Notebook on a small helical binder for a LAGLIDADG endonuclease domain

The target was a homing endonuclease LAGLIDADG domain-containing protein from Leptosphaeria maculans, possibly one domain of a longer chain. The LAGLIDADG family is best known for enzymes that cut DNA at long, specific sites. The structures and the binding outcomes below all came from a structure prediction model; nothing was measured.

Target sequence: MDAEGCFFVKSLYNKNNELRFVLGCQITQHSRDSLVMHKICSFFNCGRVEVSRMIYDNYVVTKLPDINKIIIPFFTKYPIRGSKRKEFECWVDVAKLMSSKAHLTKEGSEKILQTKLQMNTFRKEDGNN

The site posed a mixed chemical problem. Its center was greasy, with Val36, Ile40, Phe43, Phe44, Phe74, Phe75, Tyr78 and Ile80 exposed to a partner. Around that lay positive charge from Arg32, Lys39, Lys77 and Lys84, and along one side ran strand residues with polar groups to satisfy, among them Gln26, Thr28, Gln29 and His30. A binder had to cover the grease without burying charge or leaving polar groups unpaired.

The starting design was a 63-residue minibinder with three helices. Helices 1 and 3 covered the greasy center, while helix 2 and the loop after it faced the strands.

Starting design: MESKAELGIELSELLEEKKERYKKEGPKAYKEYQSKGHLSLDELISIFKAAAKYYKENPEEDQ

Predicted structure:
């Protein structure tokens, strides 16, 4: 089960044991609706369609320039509501930290990890709804 | 290449058709997709309808 939500921050360690982050956006639909996914990709003119499981496909955007220039402005103009909006706002803060390269410092990395934990709390609220 | 206005209309229509199909499959199937923690079908339909309306009204911004 993918528990990361639509706006995600993945943390991982490279082969030098250095903490790295992947910032991304995903929209998940059943694989029988692949036309929807390709139309979403055409609408944004960025990102890609990934087959992540046998029954679900993902529209995914992970390039920081596309996130900053396309995804953030779109969802700022057409806001989602509730705890998902709070997730989005945290996610935008992480995008700002990564754009300024703060994620390469100890302080910035810790801030990103704290923000990721806060986003997980908002996702649990949606899952209980 | 289709405009964002056209793509937004088509997306909202495809998503509404999908929503109706899932309602016919039963409440469990419909609830399962709505509760994945991602954007719901209702949210996606609303967002693409709003975007389509905007680009229809502002065609010089439809790139």
């Amino acid at each position: 089960m993918d528990a990361e939500g639509c706006f995600f921050v993945k943390s991982l360690y490279n082969k030098n044991n250095e903490l790295r982050f992947v910032l991304g956006c995903q929209i998940t639909q059943h694989s029988r609706d692949s036309l929807v996914m390709h139309k979403i990709c055409s609408f944004f003119n960025c990102g890609r369609v990934e087959v992540s499981r046998m029954i679900y496909d993902n529209y995914v955007v992970t390039k920081l320039p596309d996130i900053n220039k396309i995804i953030i402005p779109f969802f700022t103009k057409y806001p989602i509501r509730g705890s998902k909006r709070k997730e989005f706002e945290c996610w935008v803060d992480v995008a700002k930290l990564m754009s300024s390269k703060a994620h390469l410092t100890k302080e910035g990395s810790e801030k990103i990890l704290q923000t990721k934990l806060q986003m997980n709390t908002f996702r649990k609220e949606d899952g209980n709804n | 290449m289709e405009s964002k206005a056209e793509l937004g209309i088509e997306l909202s229509e495809l998503l509404e058709e999908k929503k109706e199909r899932y309602k016919k499959e039963g409440p469990k199937a419909y609830k399962e997709y709505q509760s994945k923690g991602h954007l719901s079908l209702d949210e996606l339909i609303s967002i693409f309808k709003a975007a389509a309306k905007y680009y229809k009204e502002n065609p010089e911004e439809d790139q």

The first candidate carried alanine in place of Gly37, in the loop between helices 2 and 3. The glycine had only grazed the target's Gly5, Cys6 and Lys84. Predicted affinity was higher, and the mutation was kept. Ala37 itself made only slight contact, with the target's Thr28, so the contacts explain little; alanine is less flexible than glycine, which may have steadied the loop.

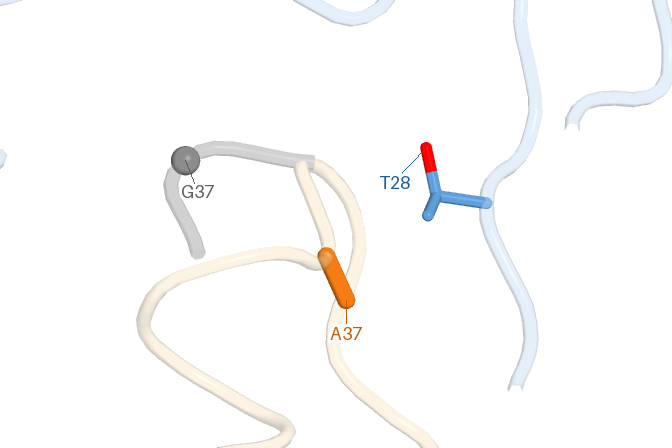
Alanine in place of Gly37, with the old side chain gray, the new one orange and the target's Thr28 blue; the old binder is laid onto the new pose. Only one of the repeated predictions is pictured each time, with dashes for its possible hydrogen bonds; only those that persist from model to model count as bonds in the text.

Next came asparagine in place of Tyr33 on helix 2, where the tyrosine packed against the target's Gln29 and hydrogen-bonded to it. This candidate was predicted to bind more weakly than the incumbent, which stayed. Asn33 only brushed Gln29, His30 and Tyr56, and the likely cost was the tyrosine's larger contact surface.

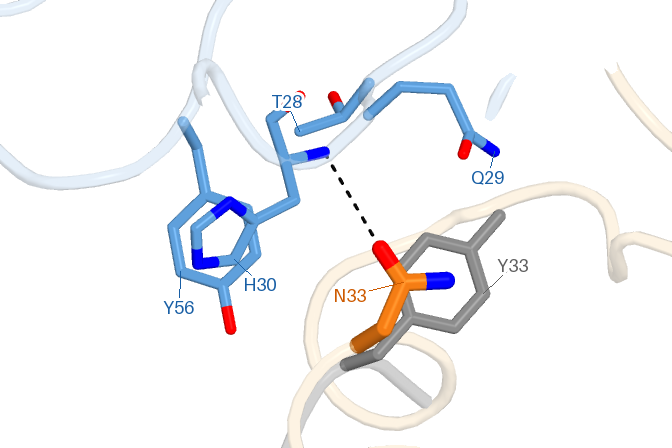
Asparagine in place of Tyr33, near the target's Thr28, Gln29, His30 and Tyr56.

Two mutations were then made together: aspartate in place of Glu32 on helix 2, and tryptophan in place of Tyr55 on helix 3. Glu32 had lightly touched the target's Ile55 and Tyr56, and Tyr55 its Phe43. The pair came out behind in the prediction and was dropped. Asp32 kept only a slight contact with Tyr56, and Trp55 touched Phe43 no more than before. Elsewhere, binder Glu43 lost its packing on Lys84 and binder Phe48 its packing on Ile40. Which mutation was responsible cannot be said.

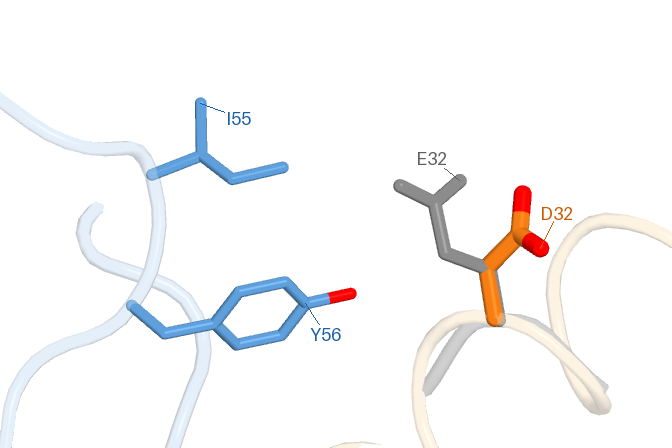
Aspartate in place of Glu32, near the target's Ile55 and Tyr56.

A triple candidate put tyrosine in place of Leu11 on helix 1, lysine in place of Glu32, and arginine in place of Glu43 on helix 3. Leu11 packed on the target's Val36, Lys39, Ile40 and Phe43; Glu43 formed a salt bridge with Lys84. The combination was predicted to be severely damaging, and the incumbent stood. The model offered no interface reliable enough to read. Arginine at 43 would set like charge against Lys84, a plausible contributor, though the three effects cannot be separated.

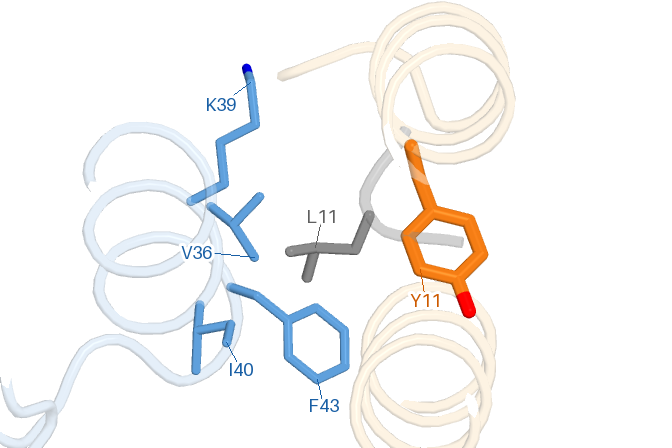
Tyrosine in place of Leu11, near the target's Val36, Lys39, Ile40 and Phe43.

Glutamine in place of Leu44 was tried on helix 3, where the leucine packed on the target's Ile27. It was predicted to be tolerated, with affinity about level, so the incumbent was left alone. Gln44 still packed on Ile27 and added a hydrogen bond to Gln29. The new polar contact may have offset the loss of a greasier side chain.

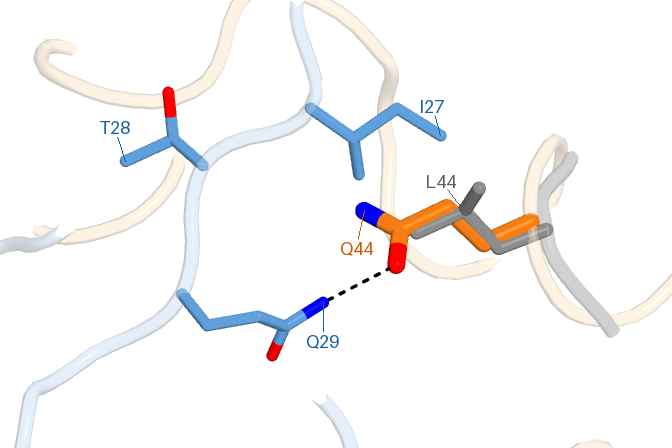
Glutamine in place of Leu44, near the target's Ile27, Thr28 and Gln29.

Position 33 came up again with threonine in place of Tyr33, whose contacts were still the packing and hydrogen bond to the target's Gln29. The candidate was expected to show reduced affinity and was not adopted. Thr33 packed on His30 instead, and both Gln29 contacts were gone. As with asparagine, a smaller side chain probably gave up useful surface.

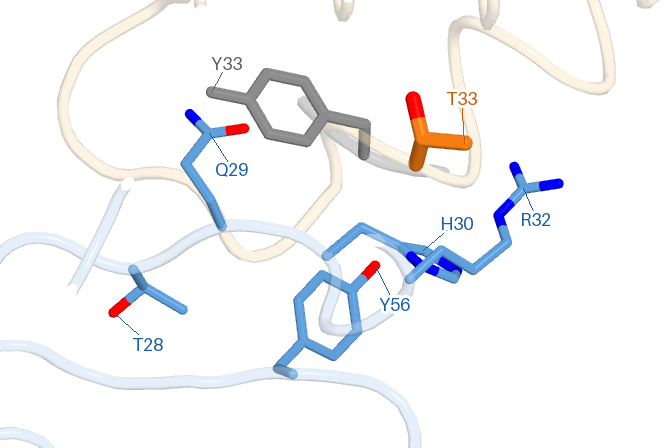
Threonine in place of Tyr33, near the target's Thr28, Gln29, His30, Arg32 and Tyr56.

Another triple combined threonine in place of Leu14 on helix 1, methionine in place of Tyr33, and leucine in place of Ile47 on helix 3. Leu14 packed on the target's Leu35, Val36 and Lys39, Tyr33 held Gln29, and Ile47 packed on Phe74, Phe75 and Tyr78. Predicted affinity was far lower, and nothing was carried forward. No dependable pose emerged. Threonine is smaller and more polar than leucine, which may have hurt at 14, but the blame cannot be divided.

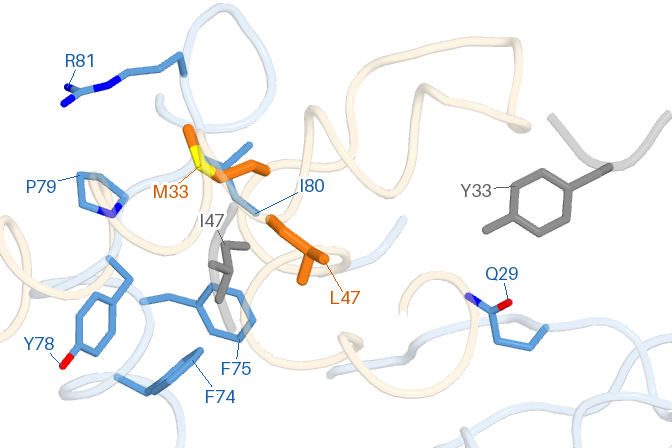
Leucine in place of Ile47 and methionine in place of Tyr33, laid onto the earlier design's pose, near the target's Gln29, Phe74, Phe75, Tyr78, Pro79, Ile80 and Arg81.

The next candidate had aspartate in place of Glu2, near the start of the chain, with leucine in place of Ala50 and methionine in place of Ala51 on helix 3. Glu2 made a salt bridge with the target's Lys39; Ala50 packed on Tyr78, and Ala51 on Phe43, Phe74 and Tyr78. It was predicted to bind far more weakly, so the incumbent remained. Leu50 and Met51 touched the same residues as the alanines, but the Lys39 salt bridge was lost, and binder Leu7, Leu11 and Phe48 each gave up a contact. The larger side chains may have disturbed a close fit, though the aspartate was never tested apart from them.

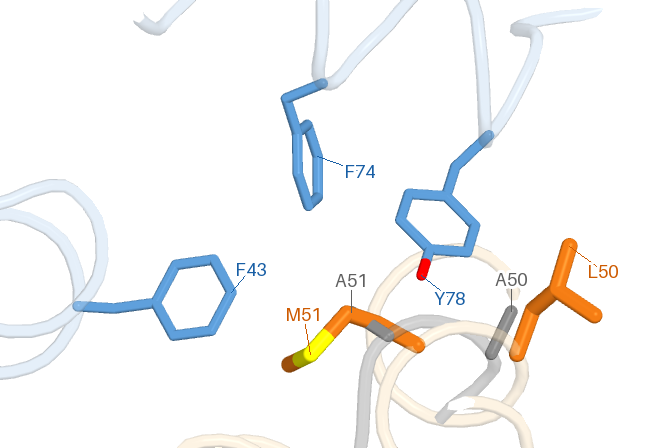
Methionine in place of Ala51 and leucine in place of Ala50, near the target's Phe43, Phe74 and Tyr78.

Lysine in place of Leu11 was paired with glutamine in place of Glu32. Leu11 still packed on the target's Val36, Lys39, Ile40 and Phe43, while Glu32 only skimmed Ile55 and Tyr56. The pair came out far behind in the prediction and was rejected, again without a trustworthy pose. A positive charge placed among greasy residues and beside Lys39 is a likely cause, though glutamine's share is unknown.

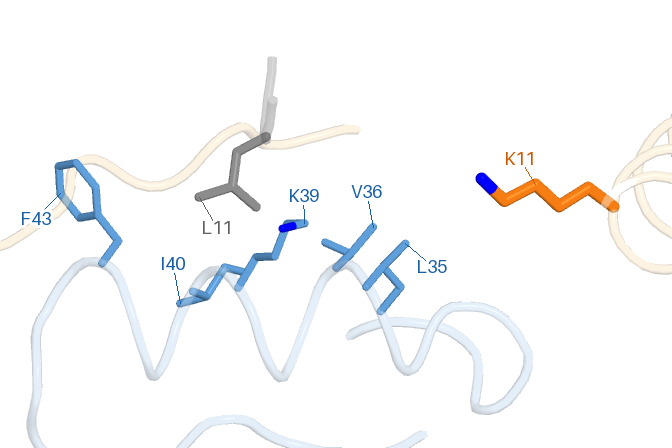
Lysine in place of Leu11, laid onto the earlier design's pose, near the target's Leu35, Val36, Lys39, Ile40 and Phe43.

Then came threonine in place of His38, in the loop after helix 2, together with valine in place of Ile47. His38 packed on the target's Gly5, Cys6 and Gln26, hydrogen-bonded to Gln26, and used its backbone to bond Lys84. Ile47 packed on Phe74, Phe75 and Tyr78. The pair was predicted to be advantageous, and both mutations joined the incumbent. Thr38 bonded to the backbones of Gln26 and Thr28, paired backbone to backbone with Thr28, and kept the Lys84 bond. Val47 kept Phe74 and Tyr78 but not Phe75. The added hydrogen bonds along the strand are the likeliest source of the gain, though valine's part was not isolated.

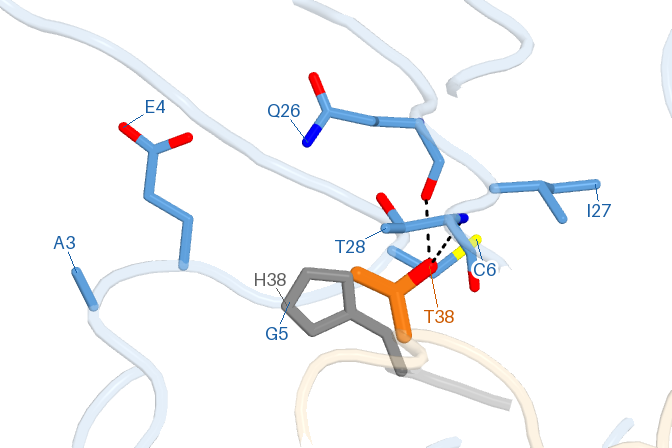
Threonine in place of His38, near the target's Ala3, Glu4, Gly5, Cys6, Gln26, Ile27 and Thr28.

Against this new incumbent, asparagine in place of Tyr33 was tested again. The tyrosine now packed on the target's His30 and hydrogen-bonded to Arg32. This time predicted affinity was essentially unchanged, and the incumbent was kept. Asn33 also packed on His30, and its backbone bonded to Tyr56. Those contacts may have made up for the lost Arg32 bond, so the cost of this mutation seemed to depend on its surroundings.

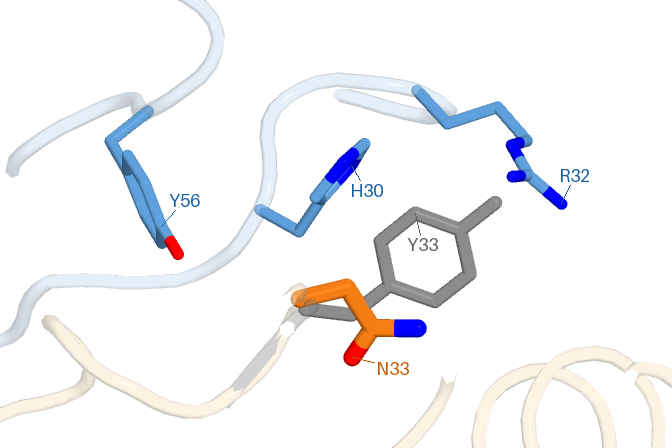
Asparagine in place of Tyr33, near the target's His30, Arg32 and Tyr56.

Tyrosine in place of Arg21 on helix 1 was combined with alanine in place of Val47. Arg21 formed a salt bridge with the target's Asp33, and Val47 packed on Phe74 and Tyr78. The prediction put the pair level with the incumbent, which did not change. Tyr21 packed on Arg32 in exchange for the salt bridge, while Ala47 kept only Phe74, as its smaller size would suggest.

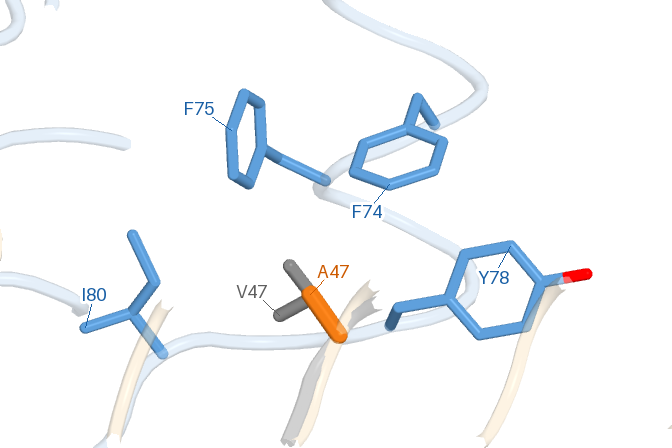
Alanine in place of Val47, near the target's Phe74, Phe75, Tyr78 and Ile80.

Tyrosine in place of Leu14 followed, the leucine now packing on the target's Leu35 and Lys39. It was predicted to be tolerated, with no real change in affinity, and was not carried forward. Tyr14 packed on Leu35, Val36 and Lys39 and hydrogen-bonded to Asp33. Against that, binder Glu2 lost its salt bridge with Lys39 and binder Leu11 its contact with Val36, so gains and losses may have cancelled.

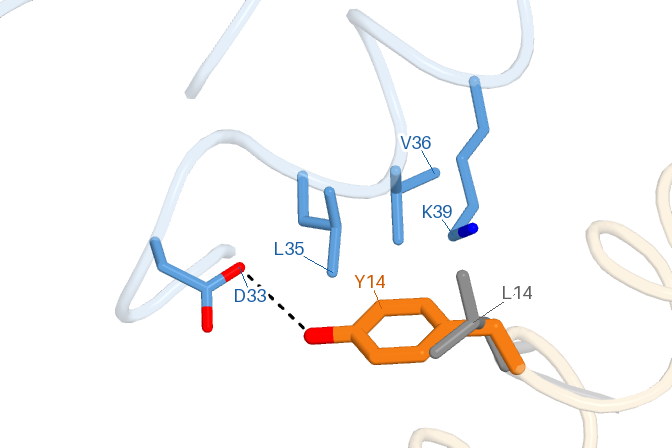
Tyrosine in place of Leu14, near the target's Asp33, Leu35, Val36 and Lys39.

A triple joined asparagine in place of Tyr33, alanine in place of Val47 and glycine in place of Ala50. The old residues touched, in turn, the target's His30 and Arg32, its Phe74 and Tyr78, and its Tyr78 alone. Predicted affinity held about steady, and the incumbent stayed. Asn33 again packed on His30 with a backbone bond to Tyr56, Ala47 kept Phe74, and Gly50 just grazed Tyr78. Trimming this edge of helix 3 cost little in the model, although the contacts had thinned.

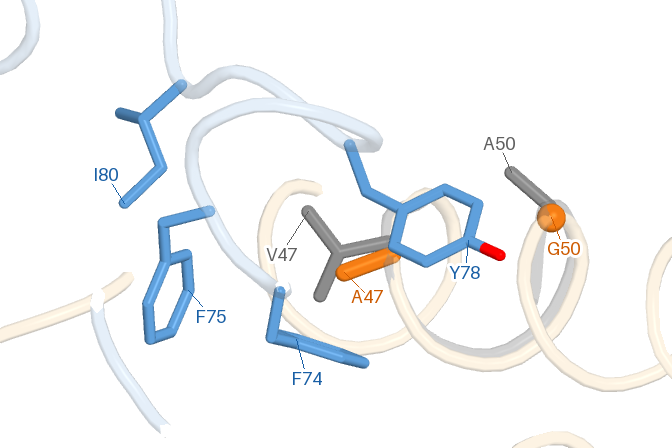
Alanine in place of Val47 and glycine in place of Ala50, near the target's Phe74, Phe75, Tyr78 and Ile80.

Isoleucine in place of Leu14 was a gentler change at a residue packing on the target's Leu35 and Lys39. It made no appreciable difference to predicted affinity and was set aside. Ile14 held both contacts and added Val36, as might be expected from a side chain of equal size and similar greasiness.

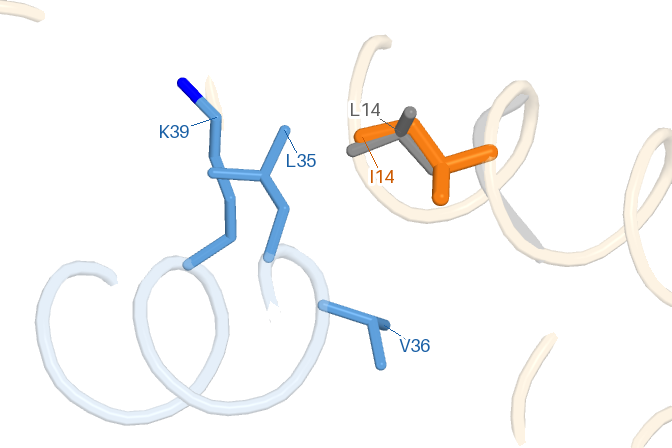
Isoleucine in place of Leu14, near the target's Leu35, Val36 and Lys39.

Phenylalanine in place of Leu11 was tested alone, the leucine packing on the target's Val36, Lys39 and Ile40. It was predicted to bind more weakly and was discarded. Phe11 touched the same three residues, but binder Leu14 lost its packing on Leu35. The bulkier ring may have fitted less well here.

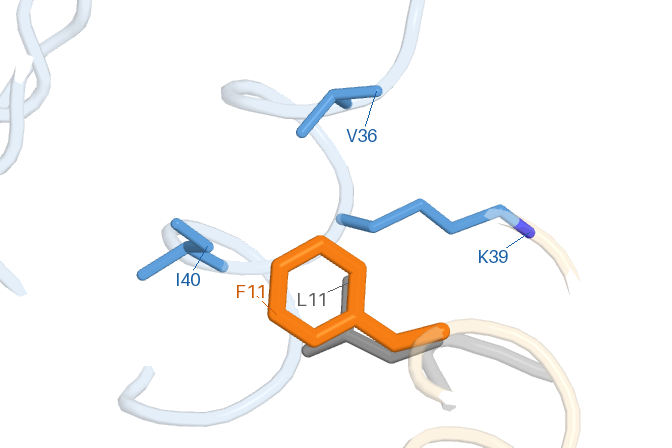
Phenylalanine in place of Leu11, near the target's Val36, Lys39 and Ile40.

Three changes came next: serine in place of Glu10 on helix 1, and glutamate in place of Leu44 and glutamine in place of Phe48 on helix 3. Glu10 formed a salt bridge with the target's Lys39, Leu44 packed on Ile27 and Gln29, and Phe48 packed on Ile40, Phe43, Phe44 and Phe74. The set was predicted to be severely damaging, with no clear pose, and the incumbent held. Losing the aromatic Phe48 from such a greasy pocket probably mattered, but the other two mutations could have contributed.

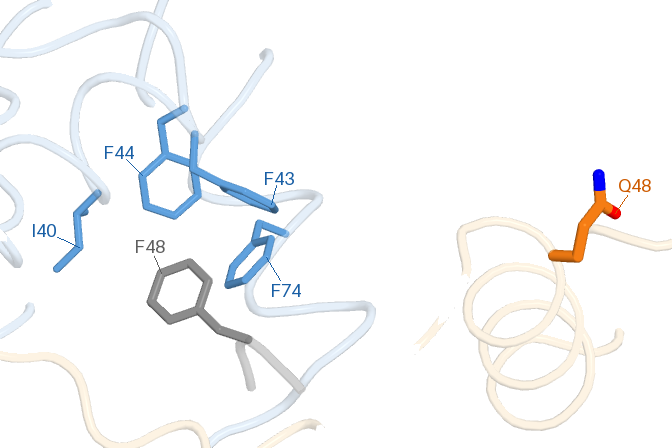
Glutamine in place of Phe48, laid onto the earlier design's pose, near the target's Ile40, Phe43, Phe44 and Phe74.

Another triple placed isoleucine in place of Leu11, glutamate in place of Lys18 on helix 1, and asparagine in place of Tyr33. Leu11 packed on the target's Val36, Lys39 and Ile40; Lys18 hydrogen-bonded to the backbones of His30 and Asp33; Tyr33 packed on His30 and bonded to Arg32. The candidate was expected to enhance affinity, and all three mutations were carried forward. Ile11 packed on Lys39, Ile40 and Phe43, Glu18 formed a salt bridge with Arg32, and Asn33 repeated its earlier contacts. The new pairing of opposite charges is a reasonable explanation, but no variant separated it from the isoleucine.

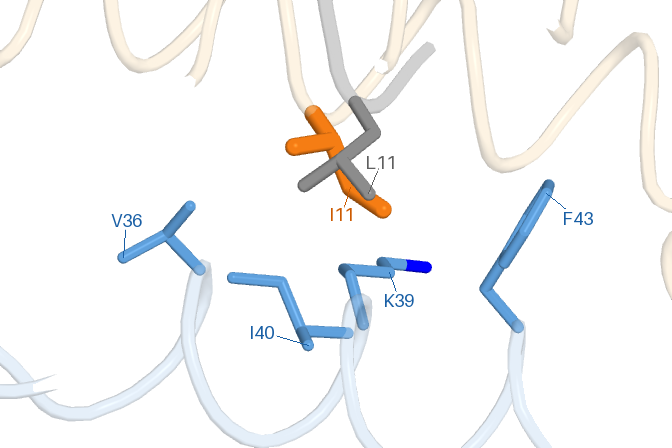
Isoleucine in place of Leu11, near the target's Val36, Lys39, Ile40 and Phe43.

Aspartate in place of Leu7 was tried on helix 1, where the leucine packed on the target's Lys39, Ser42 and Phe43. Alone, it was predicted to reduce affinity drastically, and the incumbent stayed. No convincing pose was returned. A charged side chain is poorly suited to replace a greasy one against Phe43, and nearby Lys39 evidently did not compensate in the model.

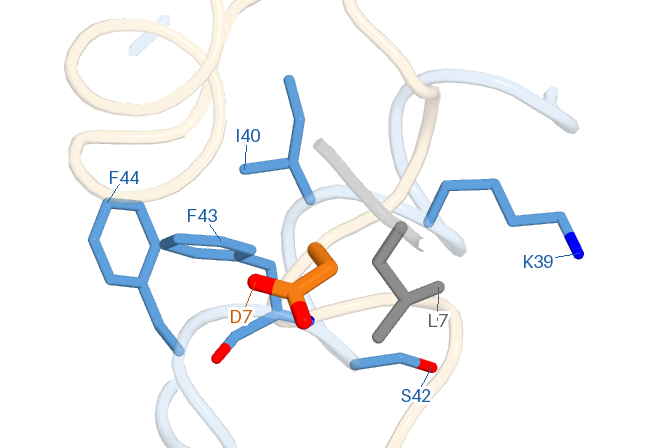
Aspartate in place of Leu7, laid onto the earlier design's pose, near the target's Lys39, Ile40, Ser42, Phe43 and Phe44.

The overall best was therefore the incumbent with Ile11, Glu18, Asn33, Ala37, Thr38 and Val47. It was predicted to bind far more tightly than the starting design, through a confidently modelled interface.

Final design: MESKAELGIEISELLEEEKERYKKEGPKAYKENQSKATLSLDELISVFKAAAKYYKENPEEDQ

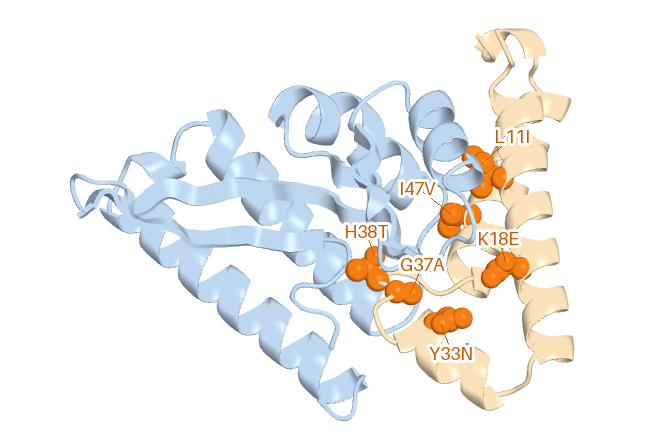
The whole final complex, with the target pale blue, the binder pale orange and the side chains that differ from the start shown as orange spheres.

What the predictions favored was a greasy core with charge at its rim. On helix 1, binder Leu7 met the target's Phe43 and did not accept aspartate. Position 11 favored a compact aliphatic side chain: phenylalanine alone was worse, tyrosine and lysine appeared only in failed combinations, and isoleucine came in with a successful one. Position 14 was more forgiving, taking isoleucine or tyrosine without loss, while threonine was seen only in a failed set.

On helix 3, Phe48 filled the pocket formed by the target's Ile40, Phe43, Phe44 and Phe74, and is best kept aromatic, though its replacement was never tested alone. Position 44 tolerated glutamine; glutamate there was part of a failure. Small residues suited positions 47, 50 and 51, with the caution that larger ones at 50 and 51 were tested only alongside the loss of Glu2.

At the rim, the target's lysines and Arg32 called for acidic partners: Glu2 and Glu10 for Lys39, Glu43 for Lys84, and Glu18 and Glu25 for Arg32. Adding positive charge near them looked risky, although it was never tested in isolation. Beside the strands, Thr38 offered hydrogen bonds to the backbones of Gln26 and Thr28, and Ala37 was favored over glycine. Position 33 depended on context: asparagine was harmful before the changes at 38 and 47 and tolerated after them. A residue that fails in one background may therefore merit another trial once its neighbors have changed.